Engineer: The target is a bacterial quercetin dioxygenase-like cupin family protein: MSNATAQTAGAWTQVDEKVRRRILSHTPEMMVVEVEFQPGGYGPPHAHPHLQSTYVKSGSFDFTVSGEMRTIGEGDSIVVPSNSLHSCESASGGRLIDVFAPAREDFLTR

The starting design is a 74-residue minibinder: DVFAAVRREFRRLGLAERHLRRVLAALRSFADPESVLFRITPDFVYLTGLDARGRIAYKSYSFAEGEFDTTPII

Computed backbone of the complex, before any changes:
């Protein structure tokens, strides 16, 4: 049997004044990303073909999917279907764990 | 309309005409500029709209860098 391979978290990438992310692990079929928001951090509306599940590691987020906003906090999760418009904002700041299927190839070159 | 709203926000925030021209040109690049969602802060412009194929596309513009970026934050 092949051995499972532990992956070391990648370096932080500052992607906005108040938001940074890092890739925790990936294969072509999936990617796990940690996103850290400072207070007031904003994730503008966008969409992608990747299925996404977002888990709140810490803090509180106003997370919007297809026009429906929900406030989610530590331990909560939300599914973003393929090609669904989504955005988020966190007054308190916090950390999200995003899981994508397939992998976000655009993050590998940025 | 969205163009007027963007101009109004630039005036309200005292933002430079050279950046306004770049942002208005970017609005025109969307298939339906009037459906573009935007937010303008003192440091950035965020635009979300439809591309020519009808897919959701994202652009951000940094006033400090004077450049657009199409990679979403999240």
């Amino acid at each position: 049997m092949s051995n499972a391979t532990a992956q070391t978290a990648g370096a932080w990438t500052q992607v906005d004044e108040k938001v940074r992310r890092r890739i925790l692990s990936h294969t072509p079929e999936m990617m796990v990303v940690e996103v850290e928001f400072q207070p007031g951090g904003y994730g503008p509306p966008h969409a992608h073909p990747h299925l996404q599940s977002t888990y709140v590691k810490s803090g509180s987020f106003d997370f919007t999917v297809s026009g429906e906003m929900r406030t989610i906090g530590e331990g909560d999760s939300i599914v973003v279907p393929s090609n669904s418009l989504h955005s988020c904002e966190s007054a308190s700041g916090g950390r999200l764990i995003d899981v994508f299927a397939p992998a976000r190839e655009d993050f590998l070159t940025r | 309309d969205v163009f007027a709203a963007v101009r109004r926000e630039f005036r309200r925030l005292g933002l430079a005409e050279r950046h306004l021209r770049r942002v208005l040109a970017a609005l025109r690049s969307f298939a339906d500029p009037e459906s573009v969602l935007f937010r303008i802060t003192p440091d950035f412009v965020y635009l979300t709209g439809l591309d020519a194929r009808g897919r959701i596309a994202y652009k951000s513009y940094s006033f400090a860098e004077g450049e657009f970026d199409t990679t979403p934050i999240i």

How does it sit?

Analyst: Its strands lie against the target's Y42 to A47 stretch, and its tail reaches the target's V15, V19 and H46. Binder R39 and D69 form salt bridges with target E89 and R110, respectively. All structures and binding effects here are computed rather than measured.

Engineer: Tail residue I74 rests on target G43 and H46, and its backbone hydrogen-bonds to H46 and R104. Characterise the predicted outcome of I74L.

Analyst: Essentially unchanged binding, so isoleucine stays. Leucine shifts to target V35 and F37 and keeps the R104 bond, apparently trading one hydrophobic fit for another.

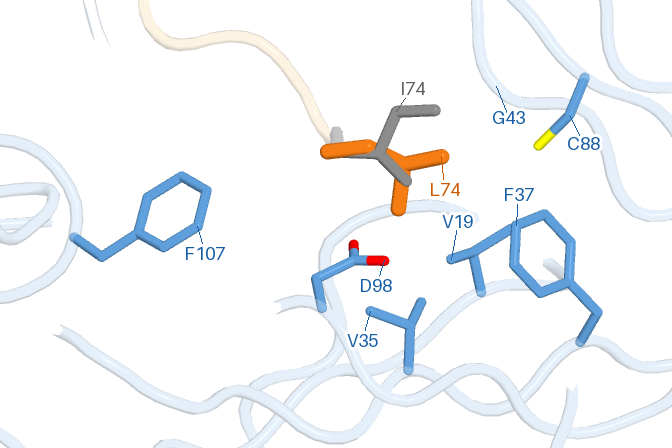
I74L near target V35, F37 and G43, with the old side chain gray, the new one orange and target residues blue. Dashes in these pictures mark polar contacts in a single prediction; a bond that most other predictions lack is treated as absent in the text.

Engineer: F44, on the binder's second strand, only grazes target D16. Will the target be bound less tightly after F44R?

Analyst: No, far more tightly, by prediction. Arginine forms salt bridges with target D16 and E17, so a positive charge probably suits this acidic patch better than a nonpolar ring. This mutant becomes the best design so far.

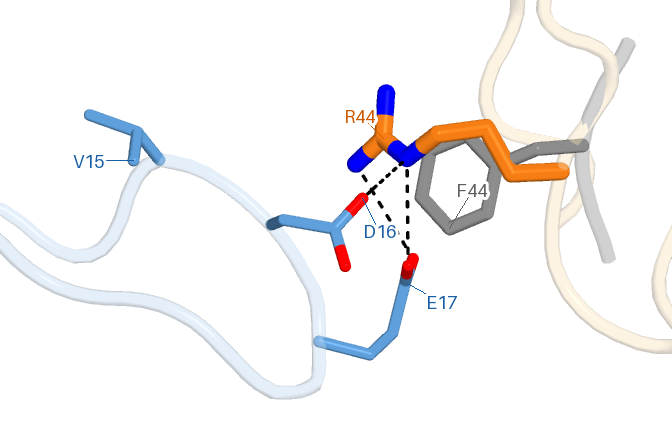
F44R beside target V15, D16 and E17.

Engineer: With R44 in place, I74 still touches target G43 and H46. Would I74L hurt the binder's grip?

Analyst: No, predicted binding holds steady, and the swap is dropped. Leucine meets target V35 and retains the backbone bonds, which seem to accommodate either side chain.

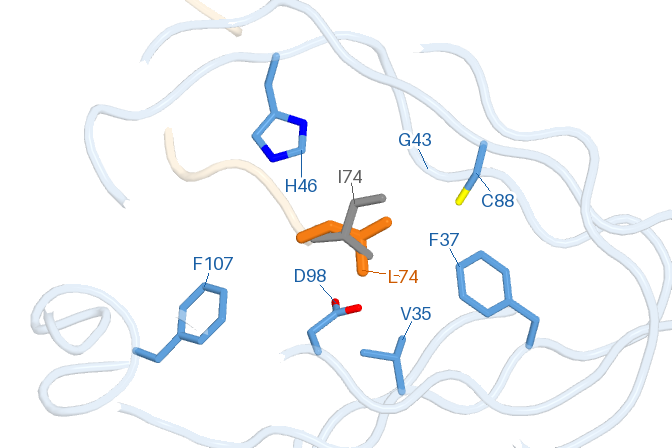
I74L near target V35, G43 and H46.

Engineer: Binder loop residue D43 lies against the like-charged target E17, and I74 sits as before. Characterise D43H with I74Q.

Analyst: About the same predicted binding, so the pair is set aside. Histidine rests on E17, while glutamine hydrogen-bonds to target D98. The swaps could each be neutral, or could cancel.

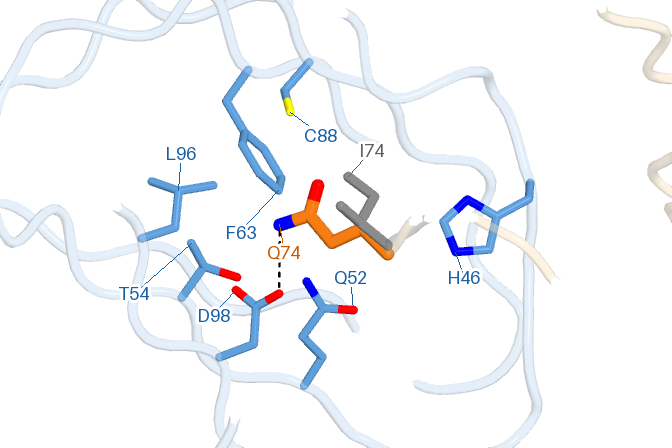
I74Q near target H46, Q52 and D98.

Engineer: Will the target be bound less tightly after D43H alone, replacing that acid beside target E17?

Analyst: No, it is predicted to be held more tightly, making this the best design so far. Histidine keeps the contact, presumably without the repulsion. That suggests glutamine at 74 offsets the gain in the previous mutant.

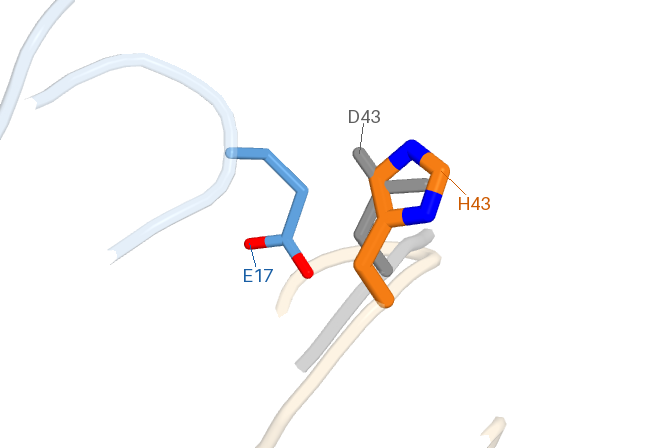
D43H beside target E17.

Engineer: S60, on the binder's third strand, has no lasting contact with the target. Would S60G hurt the grip?

Analyst: Yes, predicted binding weakens greatly, so serine stays. Glycine makes no contact either, but binder R44 loses target E17, and binder I56 loses target H46 and A47. Its flexibility may loosen the sheet that positions them.

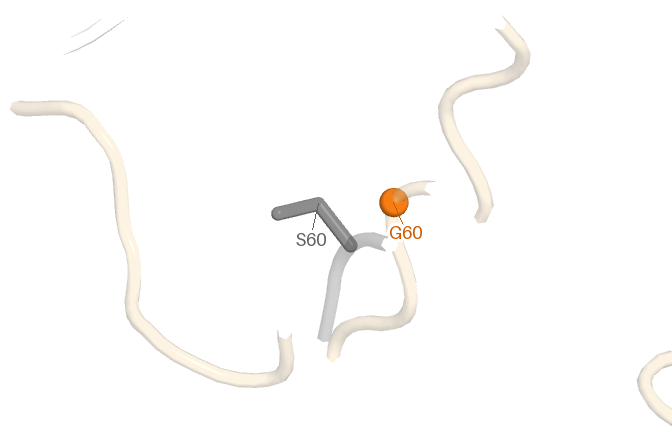
S60G, with no target residue close enough to draw.

Engineer: I74 now touches target V35 as well as G43 and H46. Characterise I74L in this setting.

Analyst: Binding is modelled as much the same, and isoleucine remains. Leucine lies against target V35 and F37 while binder I73 loses target V19, perhaps an even exchange.

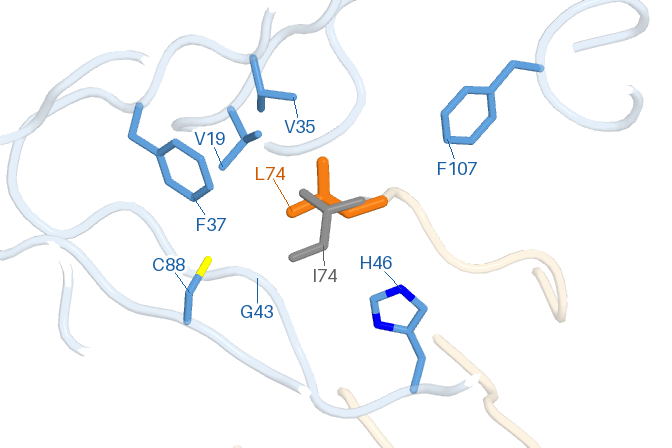
I74L near target V19, V35 and F37.

Engineer: F63, in a binder loop, has no consistent target contact. Will the target be bound less tightly after F63P?

Analyst: No, about equally tightly in the prediction, and F63 is retained. Proline also stays clear, and the loop seems to tolerate it. Binder R44 loses its bridge to target E17, so that loss alone need not be costly.

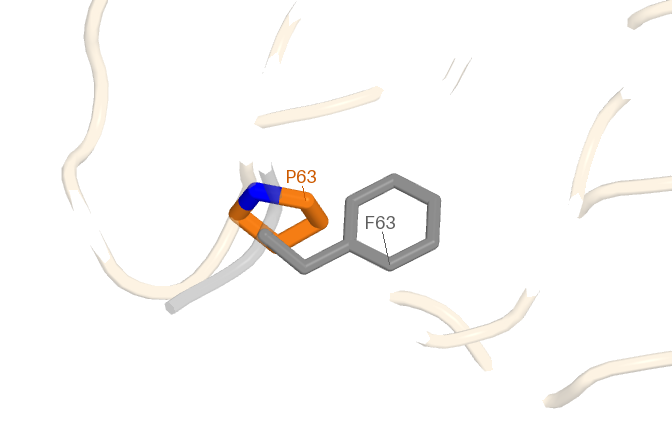
F63P, with no target residue near enough to show.

Engineer: K59, on the third strand, has no stable target contact, while I74 touches target V35, G43 and H46. Would K59A with I74L hurt the grip?

Analyst: No, it is expected to hold steady, and neither is kept. Alanine gains no contact, and leucine again finds target V35 and F37. The lysine appears dispensable.

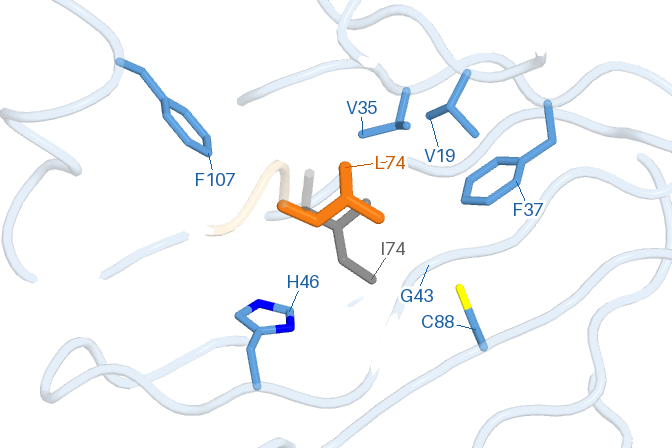
I74L near target V35, F37 and H46.

Engineer: S62, also on the third strand, makes no persistent target contact. Characterise S62N.

Analyst: Little change in computed binding, so serine remains. Asparagine just brushes target E17, probably too lightly to matter.

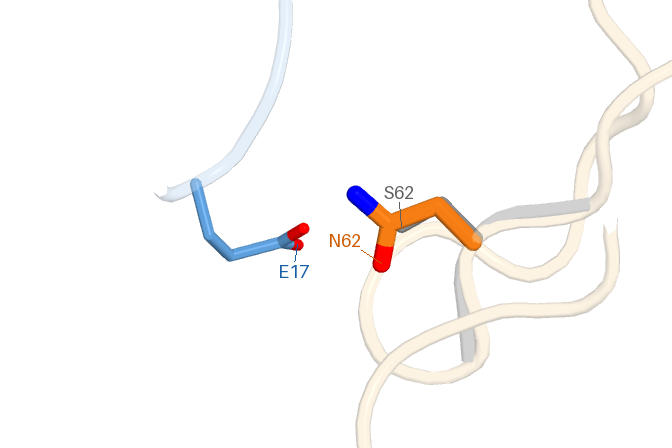
S62N near target E17.

Engineer: First-strand L37 rests on target P45, and tail residue I73 on target V15, D16, V19 and P44. Will the target be bound less tightly after L37M with I73F?

Analyst: No, predicted binding tightens, and both enter the best design so far. The new side chains keep those contacts, while the backbones of binder F73 and P72 gain hydrogen bonds to target R21 and R104, respectively. The ring may seat the tail better, but neither swap can be credited separately.

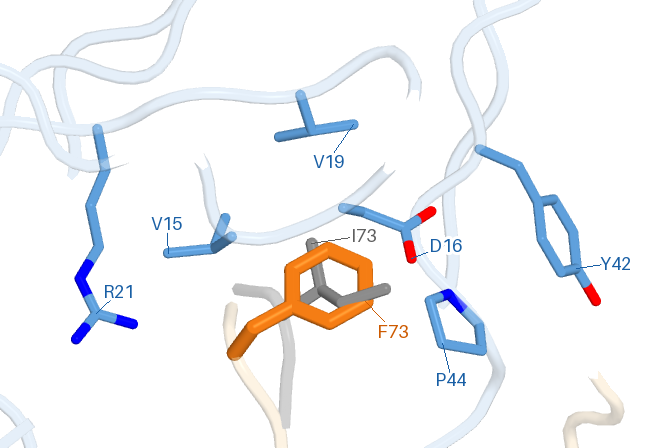
I73F among target V15, V19, R21 and P44.

Engineer: Second-strand T48 rests on target P45 and hydrogen-bonds to its backbone. I74 touches target V35, G43 and H46. Would T48Y with I74R hurt the grip?

Analyst: Yes, predicted binding is far weaker, and both are discarded. The binder has no reliable placement, so new contacts cannot be read. Tyrosine might crowd P45, or arginine might sit poorly in a largely hydrophobic site.

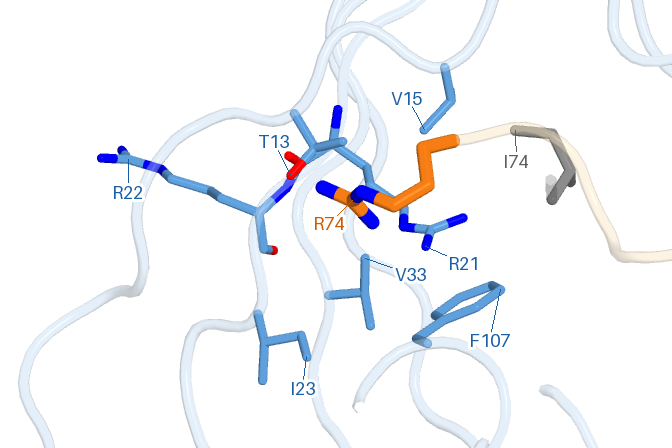
I74R laid onto the earlier design's pose, near target V15, R21 and F107.

Engineer: F73 covers target V15, D16, V19 and P44. Characterise F73R.

Analyst: Impaired binding is predicted, so phenylalanine stays. Arginine hydrogen-bonds to the target's V15 backbone, but gives up D16, V19 and P44 and approaches the positive target R110. Lost packing and repulsion are plausible causes, and binder R44 also loses its bridge to D16.

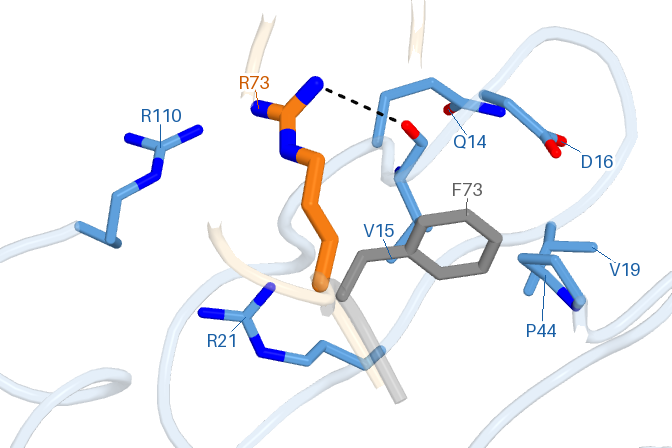
F73R near target V15, R21 and R110.

Engineer: Third-strand I56 touches target H46, A47 and L85, and F73 sits as just described. Will the target be bound less tightly after I56Y with F73L?

Analyst: Yes, less tightly in the model, so neither is adopted. Tyrosine loses target H46, as do binder Y58 and I74, and leucine misses target V19. Poorer packing at either site could be responsible.

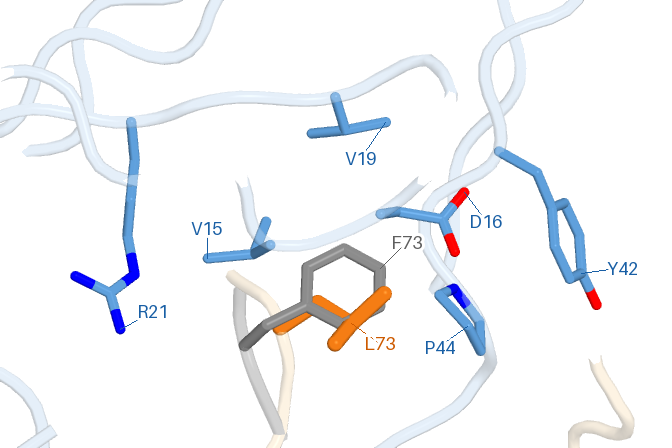
F73L near target V15, V19 and P44.

Engineer: Next to F73, I74 still contacts target V35, G43 and H46. Would I74L hurt the grip here?

Analyst: No, it should hold steady by prediction, and isoleucine stays. Leucine keeps V35 and its own backbone bonds, though binder P72 loses its bond to target R104. The two isomers look interchangeable.

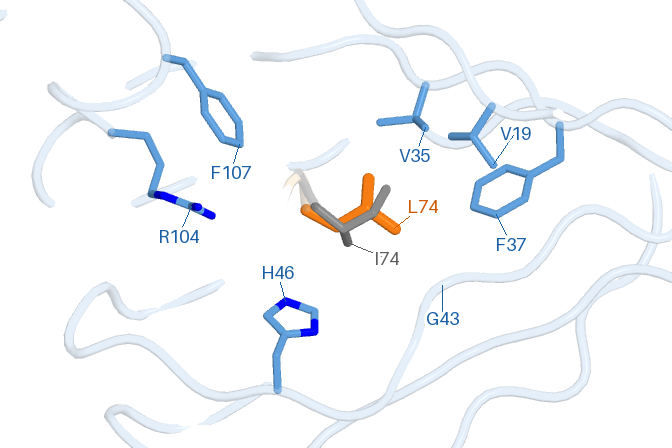
I74L near target V35, H46 and R104.

Engineer: Third-strand Y58 lies against target P44 and H46. Characterise Y58F.

Analyst: Severely impaired binding is predicted, so tyrosine is kept. Phenylalanine touches the same residues, while binder F73 loses its backbone bond to target R21. The hydroxyl appears important, though the contacts don't explain so large a drop.

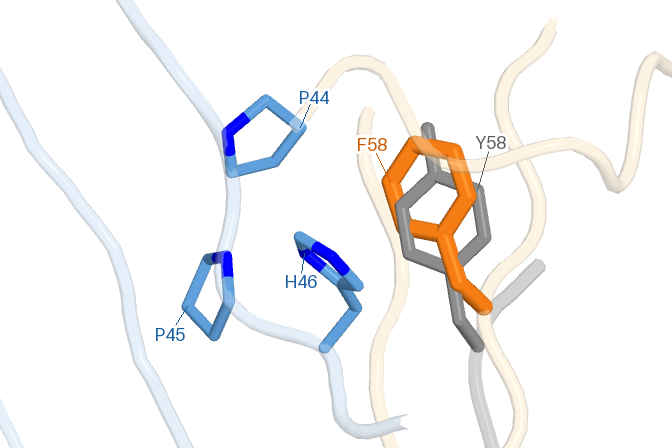
Y58F beside target P44, P45 and H46.

Engineer: First-strand R39 rests on target Y42 and forms a salt bridge with target E89. Will the target be bound less tightly after R39S?

Analyst: Yes, much less tightly, as modelled, so arginine stays. Serine still touches Y42 but lacks the charge and reach to pair with E89, the likely cause. Binder H43 gains a hydrogen bond to target E17 as R44 loses its bridge there.

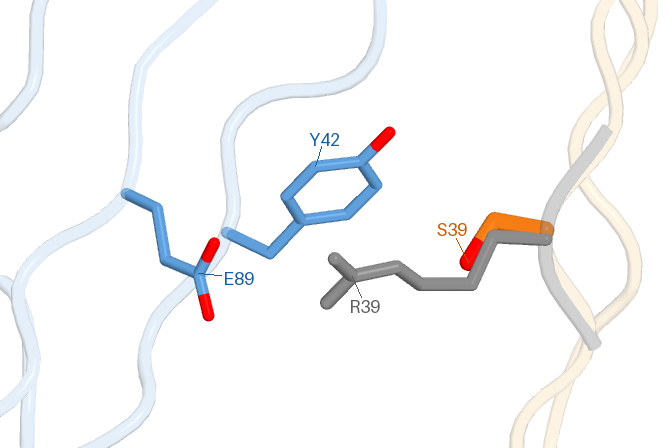
R39S near target Y42 and E89.

Engineer: Which design comes out best overall?

Analyst: The one carrying L37M, D43H, F44R and I73F. It has a confidently modelled interface and is predicted to bind far better than the start.

Its sequence is: DVFAAVRREFRRLGLAERHLRRVLAALRSFADPESVMFRITPHRVYLTGLDARGRIAYKSYSFAEGEFDTTPFI

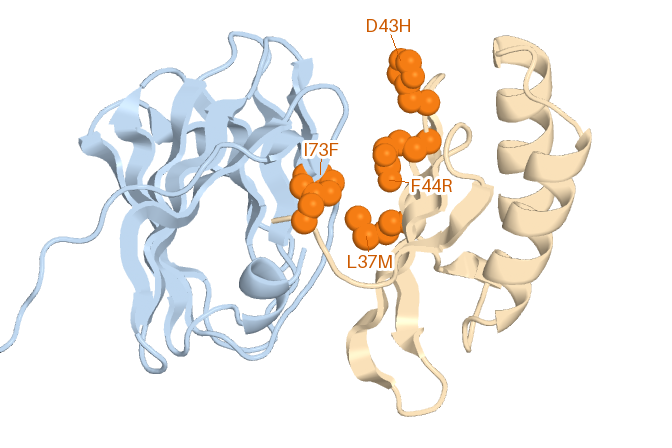
The final complex, with the target pale blue, the binder pale orange and side chains that differ from the start as orange spheres.

Engineer: What does this target want from a binder?

Analyst: The predictions favor positive charge facing its acids: arginine at binder position 44 for target D16 and E17, and at 39 for target E89. At neighbouring position 43, they prefer histidine to aspartate.

They also favor close packing along the target's P44 to A47 stretch, supplied by binder M37, Y46, T48, I56 and Y58, with tyrosine specifically at 58. The tail does best with hydrophobic side chains: phenylalanine at 73, adopted together with M37, and isoleucine or leucine at 74, while its backbone bonds to target R21, H46 and R104.

They argue against arginine at 73 and against glycine at 60, even though that position stays off the target. T48Y with I74R and I56Y with F73L are disfavored as pairs, while the swaps tried at 59, 62 and 63 make little predicted difference.